Client: What surface does this antibody Fv cover on its target, the bromodomain of human SMARCA2?

The target sequence is: PNPPKLTKQMNAIIDTVINYKDRCNVEKVPSNSQLEIEGNSSGRQLSEVFIQLPSRKELPEYYELIRKPVDFKKIKERIRNHKYRSLGDLEKDVMLLCHNAQTFNLEGSQIYEDSIVLQSVFKSARQKI

The starting VH and VL sequences are: VH: QVQLQESGPGLVKPSETLSLTCTVSGFSVSRSALHWVRQAPGKGLEWLGVILIDGNTYYNTPFTSRLTISVDTSKNQFSLKLSSVTAADTAVYYCARAQDNGLLHWGQGTLVTVSS VL: EIVLTQSPDFQSVTPKEKVTITCRASQSVLGLLHWYQQKPDQSPKLLIKHASELLSGIPSRFSGSGSGTDFTLTINSLEAEDAATYYCQQRFSTPWTFGQGTKLEIK

Structure prediction before any mutation:
Amino acid sequence: PNPPKLTKQMNAIIDTVINYKDRCNVEKVPSNSQLEIEGNSSGRQLSEVFIQLPSRKELPEYYELIRKPVDFKKIKERIRNHKYRSLGDLEKDVMLLCHNAQTFNLEGSQIYEDSIVLQSVFKSARQKI
Amino acid sequence: QVQLQESGPGLVKPSETLSLTCTVSGFSVSRSALHWVRQAPGKGLEWLGVILIDGNTYYNTPFTSRLTISVDTSKNQFSLKLSSVTAADTAVYYCARAQDNGLLHWGQGTLVTVSS
Amino acid sequence: EIVLTQSPDFQSVTPKEKVTITCRASQSVLGLLHWYQQKPDQSPKLLIKHASELLSGIPSRFSGSGSGTDFTLTINSLEAEDAATYYCQQRFSTPWTFGQGTKLEIK
Repeated sequence: PNPPKLTKQMNAIIDTVINYKDRCNVEKVPSNSQLEIEGNSSGRQLSEVFIQLPSRKELPEYYELIRKPVDFKKIKERIRNHKYRSLGDLEKDVMLLCHNAQTFNLEGSQIYEDSIVLQSVFKSARQKI
Repeated sequence: QVQLQESGPGLVKPSETLSLTCTVSGFSVSRSALHWVRQAPGKGLEWLGVILIDGNTYYNTPFTSRLTISVDTSKNQFSLKLSSVTAADTAVYYCARAQDNGLLHWGQGTLVTVSS
Repeated sequence: EIVLTQSPDFQSVTPKEKVTITCRASQSVLGLLHWYQQKPDQSPKLLIKHASELLSGIPSRFSGSGSGTDFTLTINSLEAEDAATYYCQQRFSTPWTFGQGTKLEIK
């Protein structure tokens, strides 16, 4: 098992990445006013599409292209089970998650662009620890 | 060979709408993020906005109420409309395509003058 | 909105000298900052992406460094064709703003 301090650091970093919201990207008024009473002040959580990958049944072509699938749900599981020996090991999986998104999705898609930002958010959160 | 070319009126009257079209070749407008950038005479570059592949648009803060970026896939074109123009909107307007995580391909730019 | 402030606004430089241009962001842009070169009457040209990654075909005398709020573009041995205006741009958060520009002229 890892030291408790290391596990706490990993969870702090991952929670920062998972909870990151891009407030500037949501200041534009949505077309459905019933969903925005005072405007969208909460921001858009960039990680949402990366929490759990679609299943092999839902998106088989993903698994034909991506050899080492990983999502944030799996990363959090690996933290709980002490599978990472260092912050560097955690970083490798987060970068893999983002690289997989950049491999499967076209540059210029929202998912691709969000993955670029999340990579940087991770690196910044790690540097602050 | 990737090319972008801006077109539209070179002169627009104050309070009217500036309308520009970017005609592209060598790629499909439906498969790239597409940007507009302008440069007032003797001044620096000003990012106006982007339309992503998904159709999501993001505009620079001063332009959120006046700017529309749209795509016409059938003509392989994308466009800019800027309403309620003033002399401050006089600039060279560039269309640009994002590639390699930056604005890699640019049009030659077209001068639009706002004058009575 | 993230404001990018470049220094200097203008610099007259001698060929073969080292030139340093800085870009300071009003808040962290992490490493998501690009550098562009614009020669007179031309469209901008992407030089460096993500602070330090040189684009293909860009001479090795160009380099970039920095993260967070402070970034530097360096030209290690200035050539005559490097006379141009240089812009930083952040792509961390929309709007993806440019700095005000730094104009380099040859003495």

Consultant: It covers one helix and the neighbouring loops. VH sits over the target's Leu106 to Gln110, where a loop enters the helix. VL follows the helix from Glu113 to Val121 and reaches Tyr20 and Asp22 on another loop. All structures and binding effects here come from computation, not measurement. Numbering is sequential along each chain; I mark antibody residues VH or VL, and unmarked residues are the target's.

Client: How does a mutant with VH R31K, D54E and N101S compare with the start?

Consultant: It is predicted to diminish binding. VH Lys31 still rests against Leu106, VH Ser101 keeps the backbone hydrogen bond to Glu107, and VH Glu54 retains the bond to the Gln110 backbone while adding packing. VL Arg91 loses contact with Ile116, but no single mutation can be blamed.

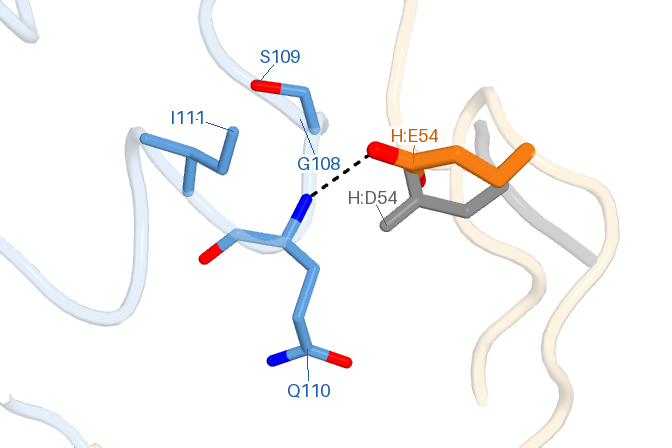
VH D54E is shown with the old side chain gray, the new one orange and target Gly108 to Ile111 blue. Throughout, dashed lines are the polar contacts of just the one model drawn; the description keeps to bonds found in a majority of the models.

Client: What about VH L52Y alone?

Consultant: Binding is predicted to diminish. The leucine lay against Gln110; the tyrosine also reaches Ser109 and hydrogen-bonds to Glu113. However, the antibody shifts, and VH Asp54 and VH Asn101 lose their hydrogen bonds, which may outweigh the gain.

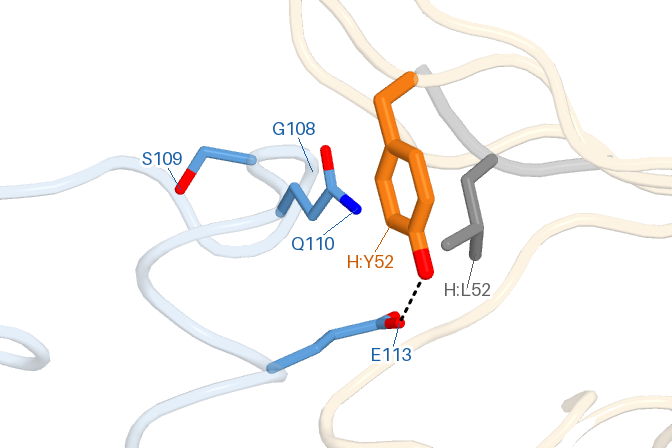
VH L52Y appears beside target Ser109, Gln110 and Glu113.

Client: And VH D100R with VL F92V?

Consultant: This pair is also predicted to diminish binding. VH Arg100 removes a negative charge near Glu107 and keeps the backbone bond, but VL Val92 hardly reaches Tyr20 and Val117, which the phenylalanine covered. Some VH contacts with Leu106 and Gln110 disappear too.

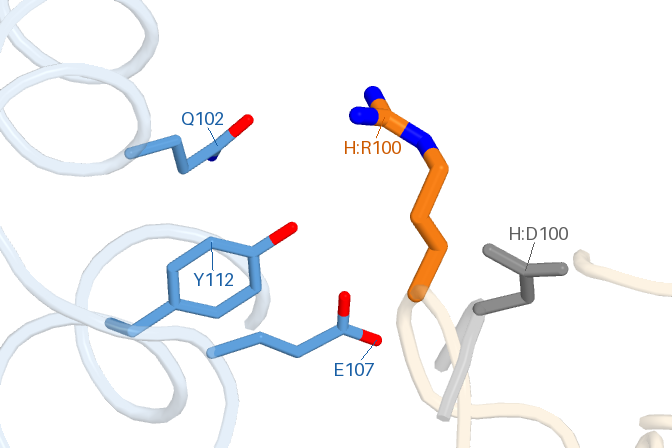
VH D100R is drawn with target Gln102, Glu107 and Tyr112.

Client: What do VH N56F and VL H50M do together?

Consultant: They are predicted to diminish binding greatly. VH Asn56 hydrogen-bonded to Gln110, while VL His50 only grazed Ile116. The mutant has no reliable placement on the target, so its new contacts are unknown.

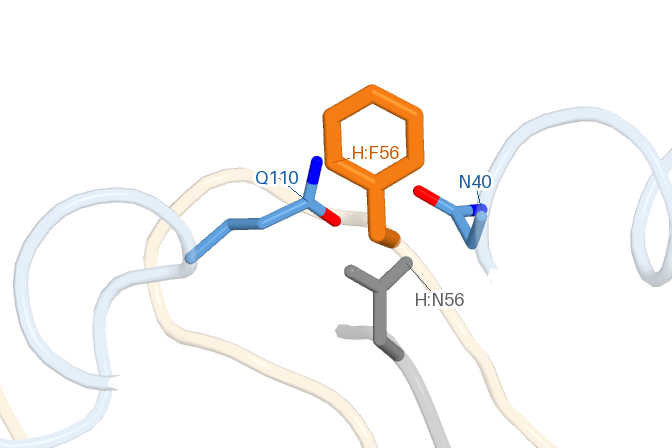
VH N56F is shown with target Asn40 and Gln110.

Client: Suppose VH L52Y comes with VH D54E.

Consultant: Predicted binding is about unchanged, so the start remains the current lead. VH Tyr52 again bonds to Glu113, and VH Glu54 bonds to the backbone of Ile111 as well as Gln110, though backbone bonds to Glu107 are lost. Since the tyrosine alone did worse, glutamate seems to compensate, perhaps through its longer reach.

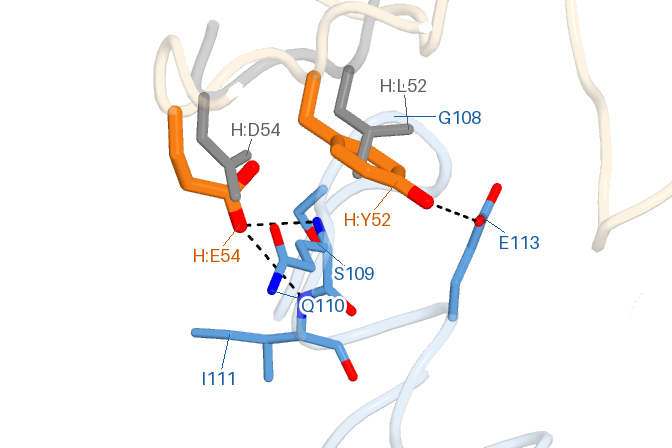
VH D54E and L52Y appear with target Gln110, Ile111 and Glu113.

Client: How does VL R91W fare?

Consultant: It is predicted to diminish binding sharply. The arginine formed a salt bridge with Glu113 and lay against Ile116, and the mutant has no trustworthy pose. Tryptophan is bulky and uncharged, so both shape and the missing charge pair could matter.

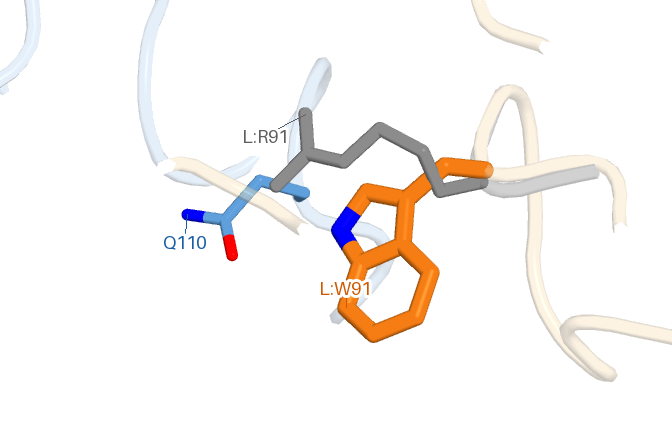
VL R91W is shown near target Gln110, with the old binder laid onto the new pose.

Client: And VH L52N?

Consultant: That is predicted to diminish binding. Asparagine gives up the leucine's packing on Gln110 and merely brushes Gly108. VH Ile53, VH Asp54 and VH Asn56 lose hydrogen bonds, suggesting that VH position 52 helps seat this loop, CDR-H2.

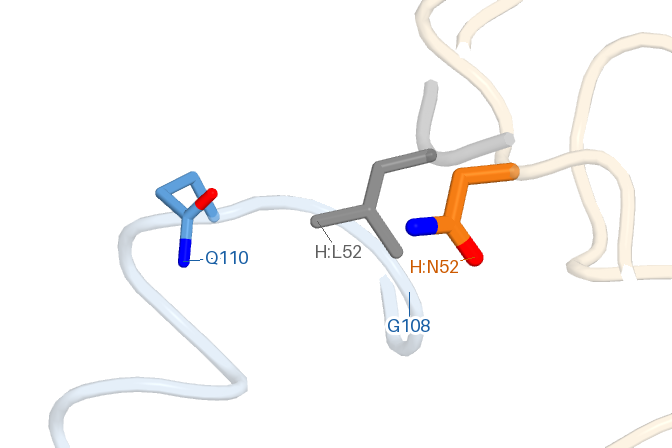
VH L52N is drawn beside target Gly108 and Gln110.

Client: What happens with VH L52Y, Y58K and N101Y?

Consultant: Predicted binding diminishes steeply. Originally VH Tyr58 hydrogen-bonded to Gln110, and the VH Asn101 backbone to Glu107. The new complex is too uncertain to show which mutation is responsible.

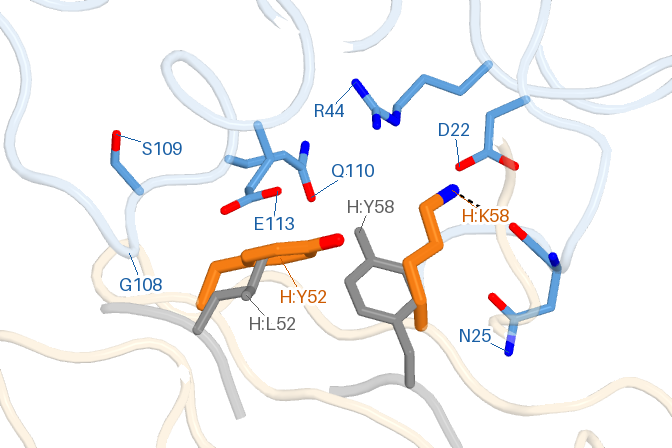
VH Y58K and L52Y appear with target residues including Arg44, Gln110 and Glu113.

Client: What does VL H50M do by itself?

Consultant: Even alone, it is predicted to diminish binding greatly. No dependable pose emerges, and the histidine's faint contact with Ile116 does not explain why. This mutation could account for the earlier loss alongside VH N56F, whose own effect remains unknown.

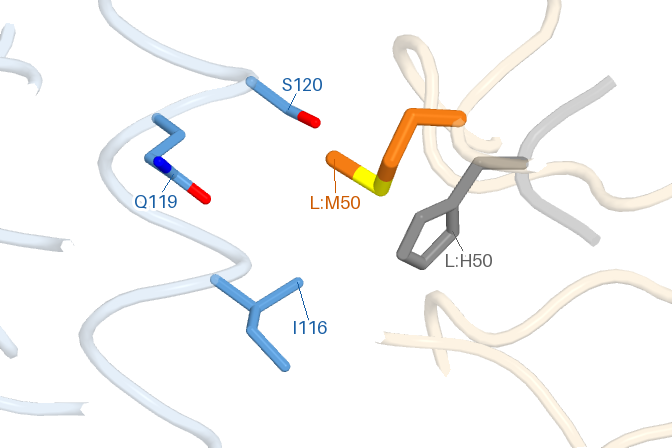
VL H50M is shown with target Ile116, Gln119 and Ser120.

Client: How about VH D54G and N56K with VL L30F?

Consultant: The combination is predicted to diminish binding. VL Phe30 adds Tyr20 and Ser124 to the leucine's contacts, and VH Lys56 forms a salt bridge with Glu27, though near the like-charged Arg44. Both VH mutations give up hydrogen bonds to Gln110, which may cost more than those gains repay.

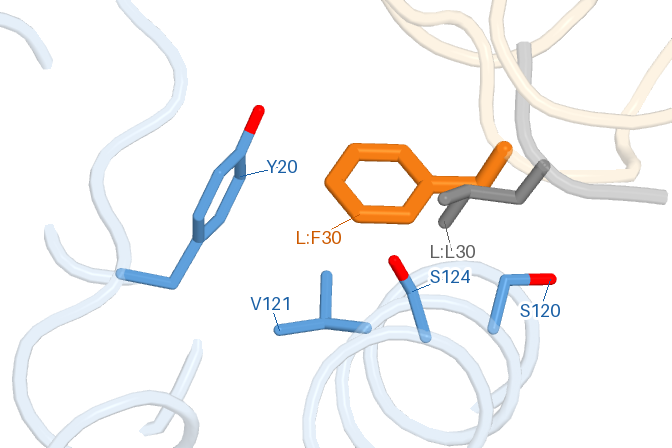
VL L30F is drawn with target Tyr20, Ser120, Val121 and Ser124.

Client: And VH Q99K with VL L30V and T94S?

Consultant: Binding is predicted to diminish severely. VL Leu30 lay against Ser120 and Val121, whereas VH Gln99 and VL Thr94 only skimmed the target. Valine might be too short for that helix patch, but the mutant cannot be placed well enough to tell.

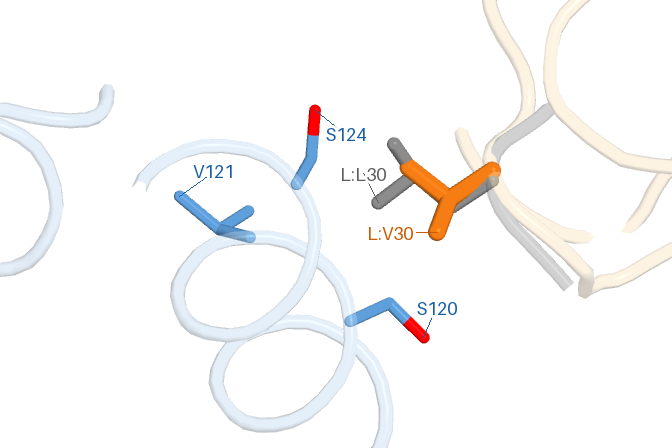
VL L30V appears beside target Ser120, Val121 and Ser124.

Client: What of VH L52R, I53T and N101V?

Consultant: They are predicted to diminish binding greatly. VH Arg52 gains a salt bridge with Glu113, and VH Val101 trades its Glu107 bond for helix packing. But VH Thr53 loses the isoleucine's Leu106 contact and backbone bond to Gly108, the pose moves, and hydrogen bonds to Gln110 break. Unseating CDR-H2 is a plausible cause.

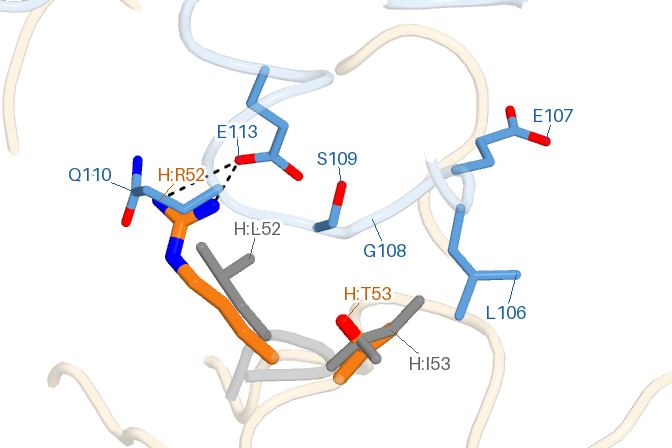
VH I53T and L52R are shown with target Leu106 to Gln110 and Glu113.

Client: What about VH D54E with A98L?

Consultant: This mutant is predicted to boost binding and becomes the current lead. VH Glu54 keeps the bond to the Gln110 backbone and adds packing against Ser109 and Gln110. VH Leu98 meets Glu107, which alanine scarcely reached, and VH Asn101 gains a hydrogen bond there. Longer side chains may close small gaps, though neither mutation earns sole credit.

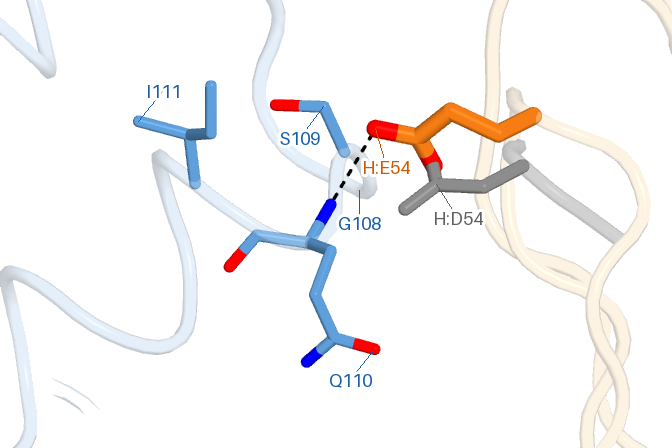
VH D54E is drawn against target Gly108 to Ile111.

Client: From that lead, what do VH E54D, VL F92R and VL T94S do?

Consultant: They are predicted to diminish binding drastically. VH Asp54 keeps its hydrogen bond but loses the extra packing. VL Arg92 replaces packing on Tyr20 and Val117 with a hydrogen bond to Tyr20, and VL Ser94 loses the threonine's faint contacts. Their separate costs are unresolved.

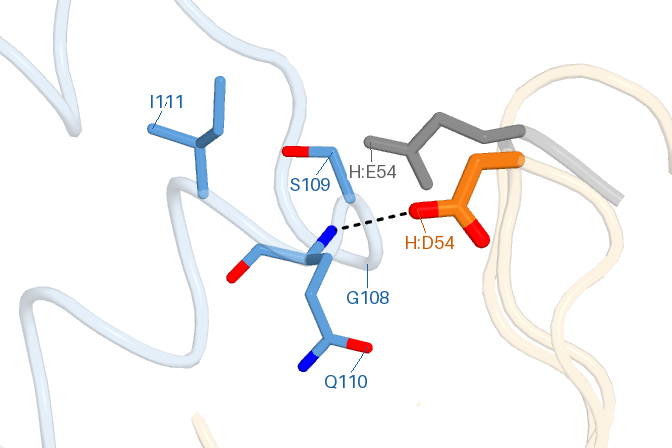
VH E54D appears with target Gly108 to Ile111.

Client: And VH L52Y and Q99K with VL L55I?

Consultant: A slight boost in binding is predicted, making this the current lead. VH Tyr52 extends the packing from Gln110 to Glu113, and VH Glu54 gains a bond to the Ile111 backbone, although some Glu107 contacts go. VH Lys99 still only grazes Glu107, and VL position 55 makes no lasting contact either way. The contacts point to the tyrosine, but this mutant does not isolate it.

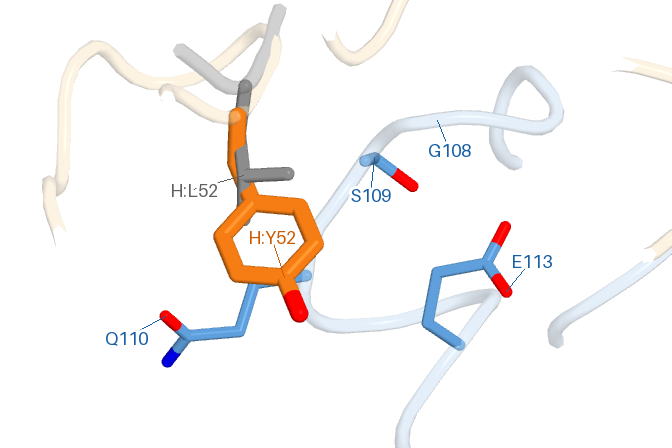
VH L52Y is shown beside target Ser109, Gln110 and Glu113.

Client: How do VL L30Y and T94L compare with that?

Consultant: Predicted binding diminishes. VL Tyr30 covers the same residues as leucine, while VL Leu94 loses the threonine's hydrogen bonds to Asp22. VH Tyr52 also leaves Glu113 and VH Glu54 releases Ile111, so the cost may lie partly away from the mutations.

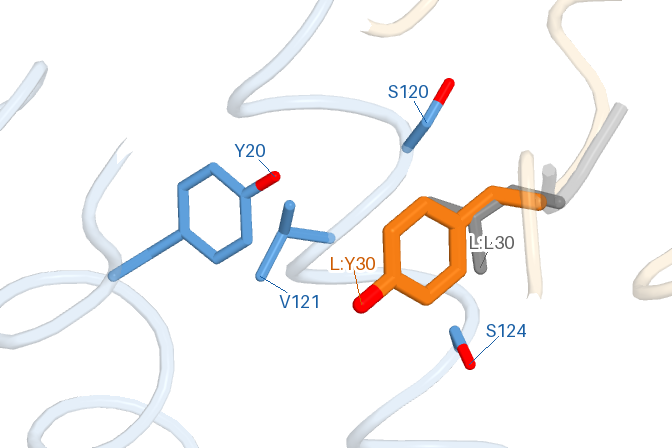
VL L30Y is drawn with target Tyr20, Ser120, Val121 and Ser124.

Client: What does VH N56H do?

Consultant: It leaves predicted binding essentially level, and the current lead stays. Histidine rests against Gln110 where asparagine hydrogen-bonded to it. New bonds from VH Thr57 to Glu27 may offset what is lost.

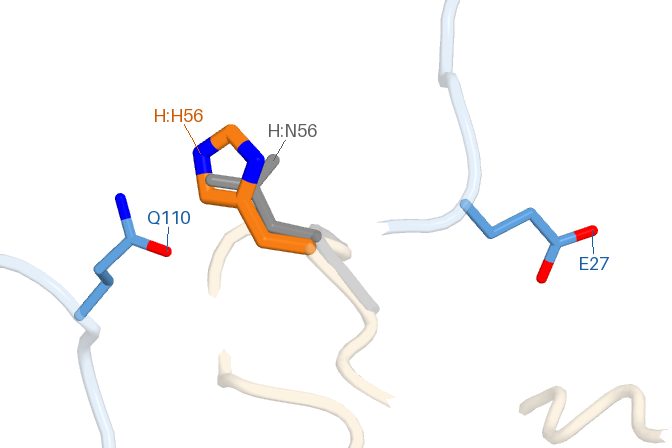
VH N56H appears with target Glu27 and Gln110.

Client: And VL F92V on its own?

Consultant: It is predicted to boost binding, so this mutant becomes the current lead. The contacts do not explain it: valine largely gives up the phenylalanine's packing on Tyr20 and Val117, and nearby bonds to Asp22 vanish. Its earlier appearance involved both VH D100R and a different background.

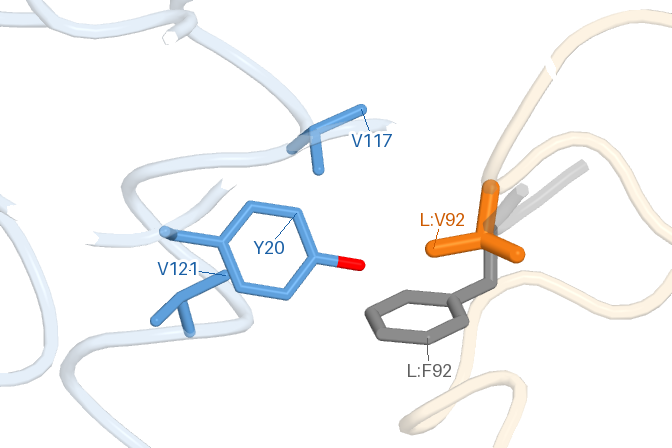
VL F92V is shown with target Tyr20, Val117 and Val121.

Client: What about VL T94N?

Consultant: No appreciable change in binding is predicted, and the mutation is not kept. Like threonine, asparagine only skims the loop from Asp22 to Asn25, which may be why the swap matters little.

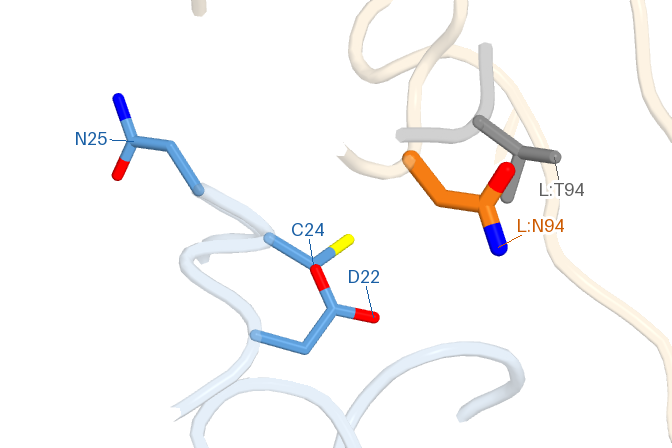
VL T94N is drawn near target Asp22, Cys24 and Asn25.

Client: Which design is best overall?

Consultant: The one carrying VH L52Y, D54E, A98L and Q99K with VL L55I and F92V. Together these are predicted to boost binding greatly over the start, and the modelled interface is confident.

Its sequences are: VH: QVQLQESGPGLVKPSETLSLTCTVSGFSVSRSALHWVRQAPGKGLEWLGVIYIEGNTYYNTPFTSRLTISVDTSKNQFSLKLSSVTAADTAVYYCARLKDNGLLHWGQGTLVTVSS VL: EIVLTQSPDFQSVTPKEKVTITCRASQSVLGLLHWYQQKPDQSPKLLIKHASELISGIPSRFSGSGSGTDFTLTINSLEAEDAATYYCQQRVSTPWTFGQGTKLEIK

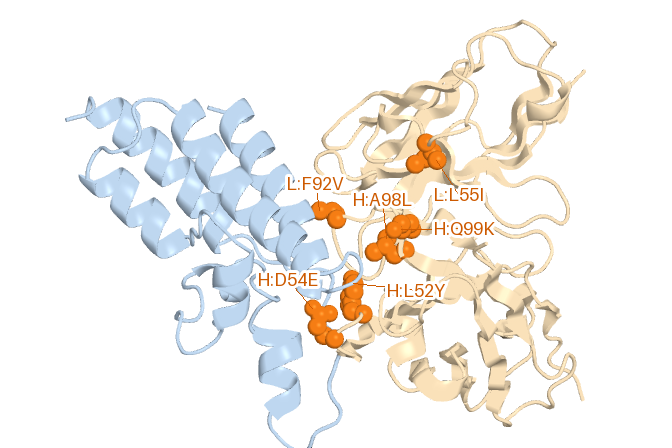
The whole final complex is shown with the target pale blue, the binder pale orange and side chains that differ from the start as orange spheres.

Client: So what does this target want from a binder?

Consultant: The predictions favor a CDR-H2 seated closely on Leu106 to Ile111. That means hydrophobic VH Ile53 with its backbone bond to Gly108, VH Glu54 reaching the backbone at the helix start, where exposed amide groups suit a carboxylate, and VH Asn56 and VH Tyr58 hydrogen-bonding to Gln110. Histidine is tolerated at VH position 56, and tyrosine at VH position 52 is favored only in the company of VH Glu54. VH Leu98 adds nonpolar bulk, finally against Glu113.

Along the helix, they favor positive VL Arg91 opposite Glu113, VL Leu30 and VL Leu32 over Val117, Ser120 and Val121, and, in the final background, a small hydrophobic residue at VL position 92. They argue against tryptophan for VL Arg91, methionine for VL His50, and new salt bridges that come at the expense of the hydrogen bonds around Gln110.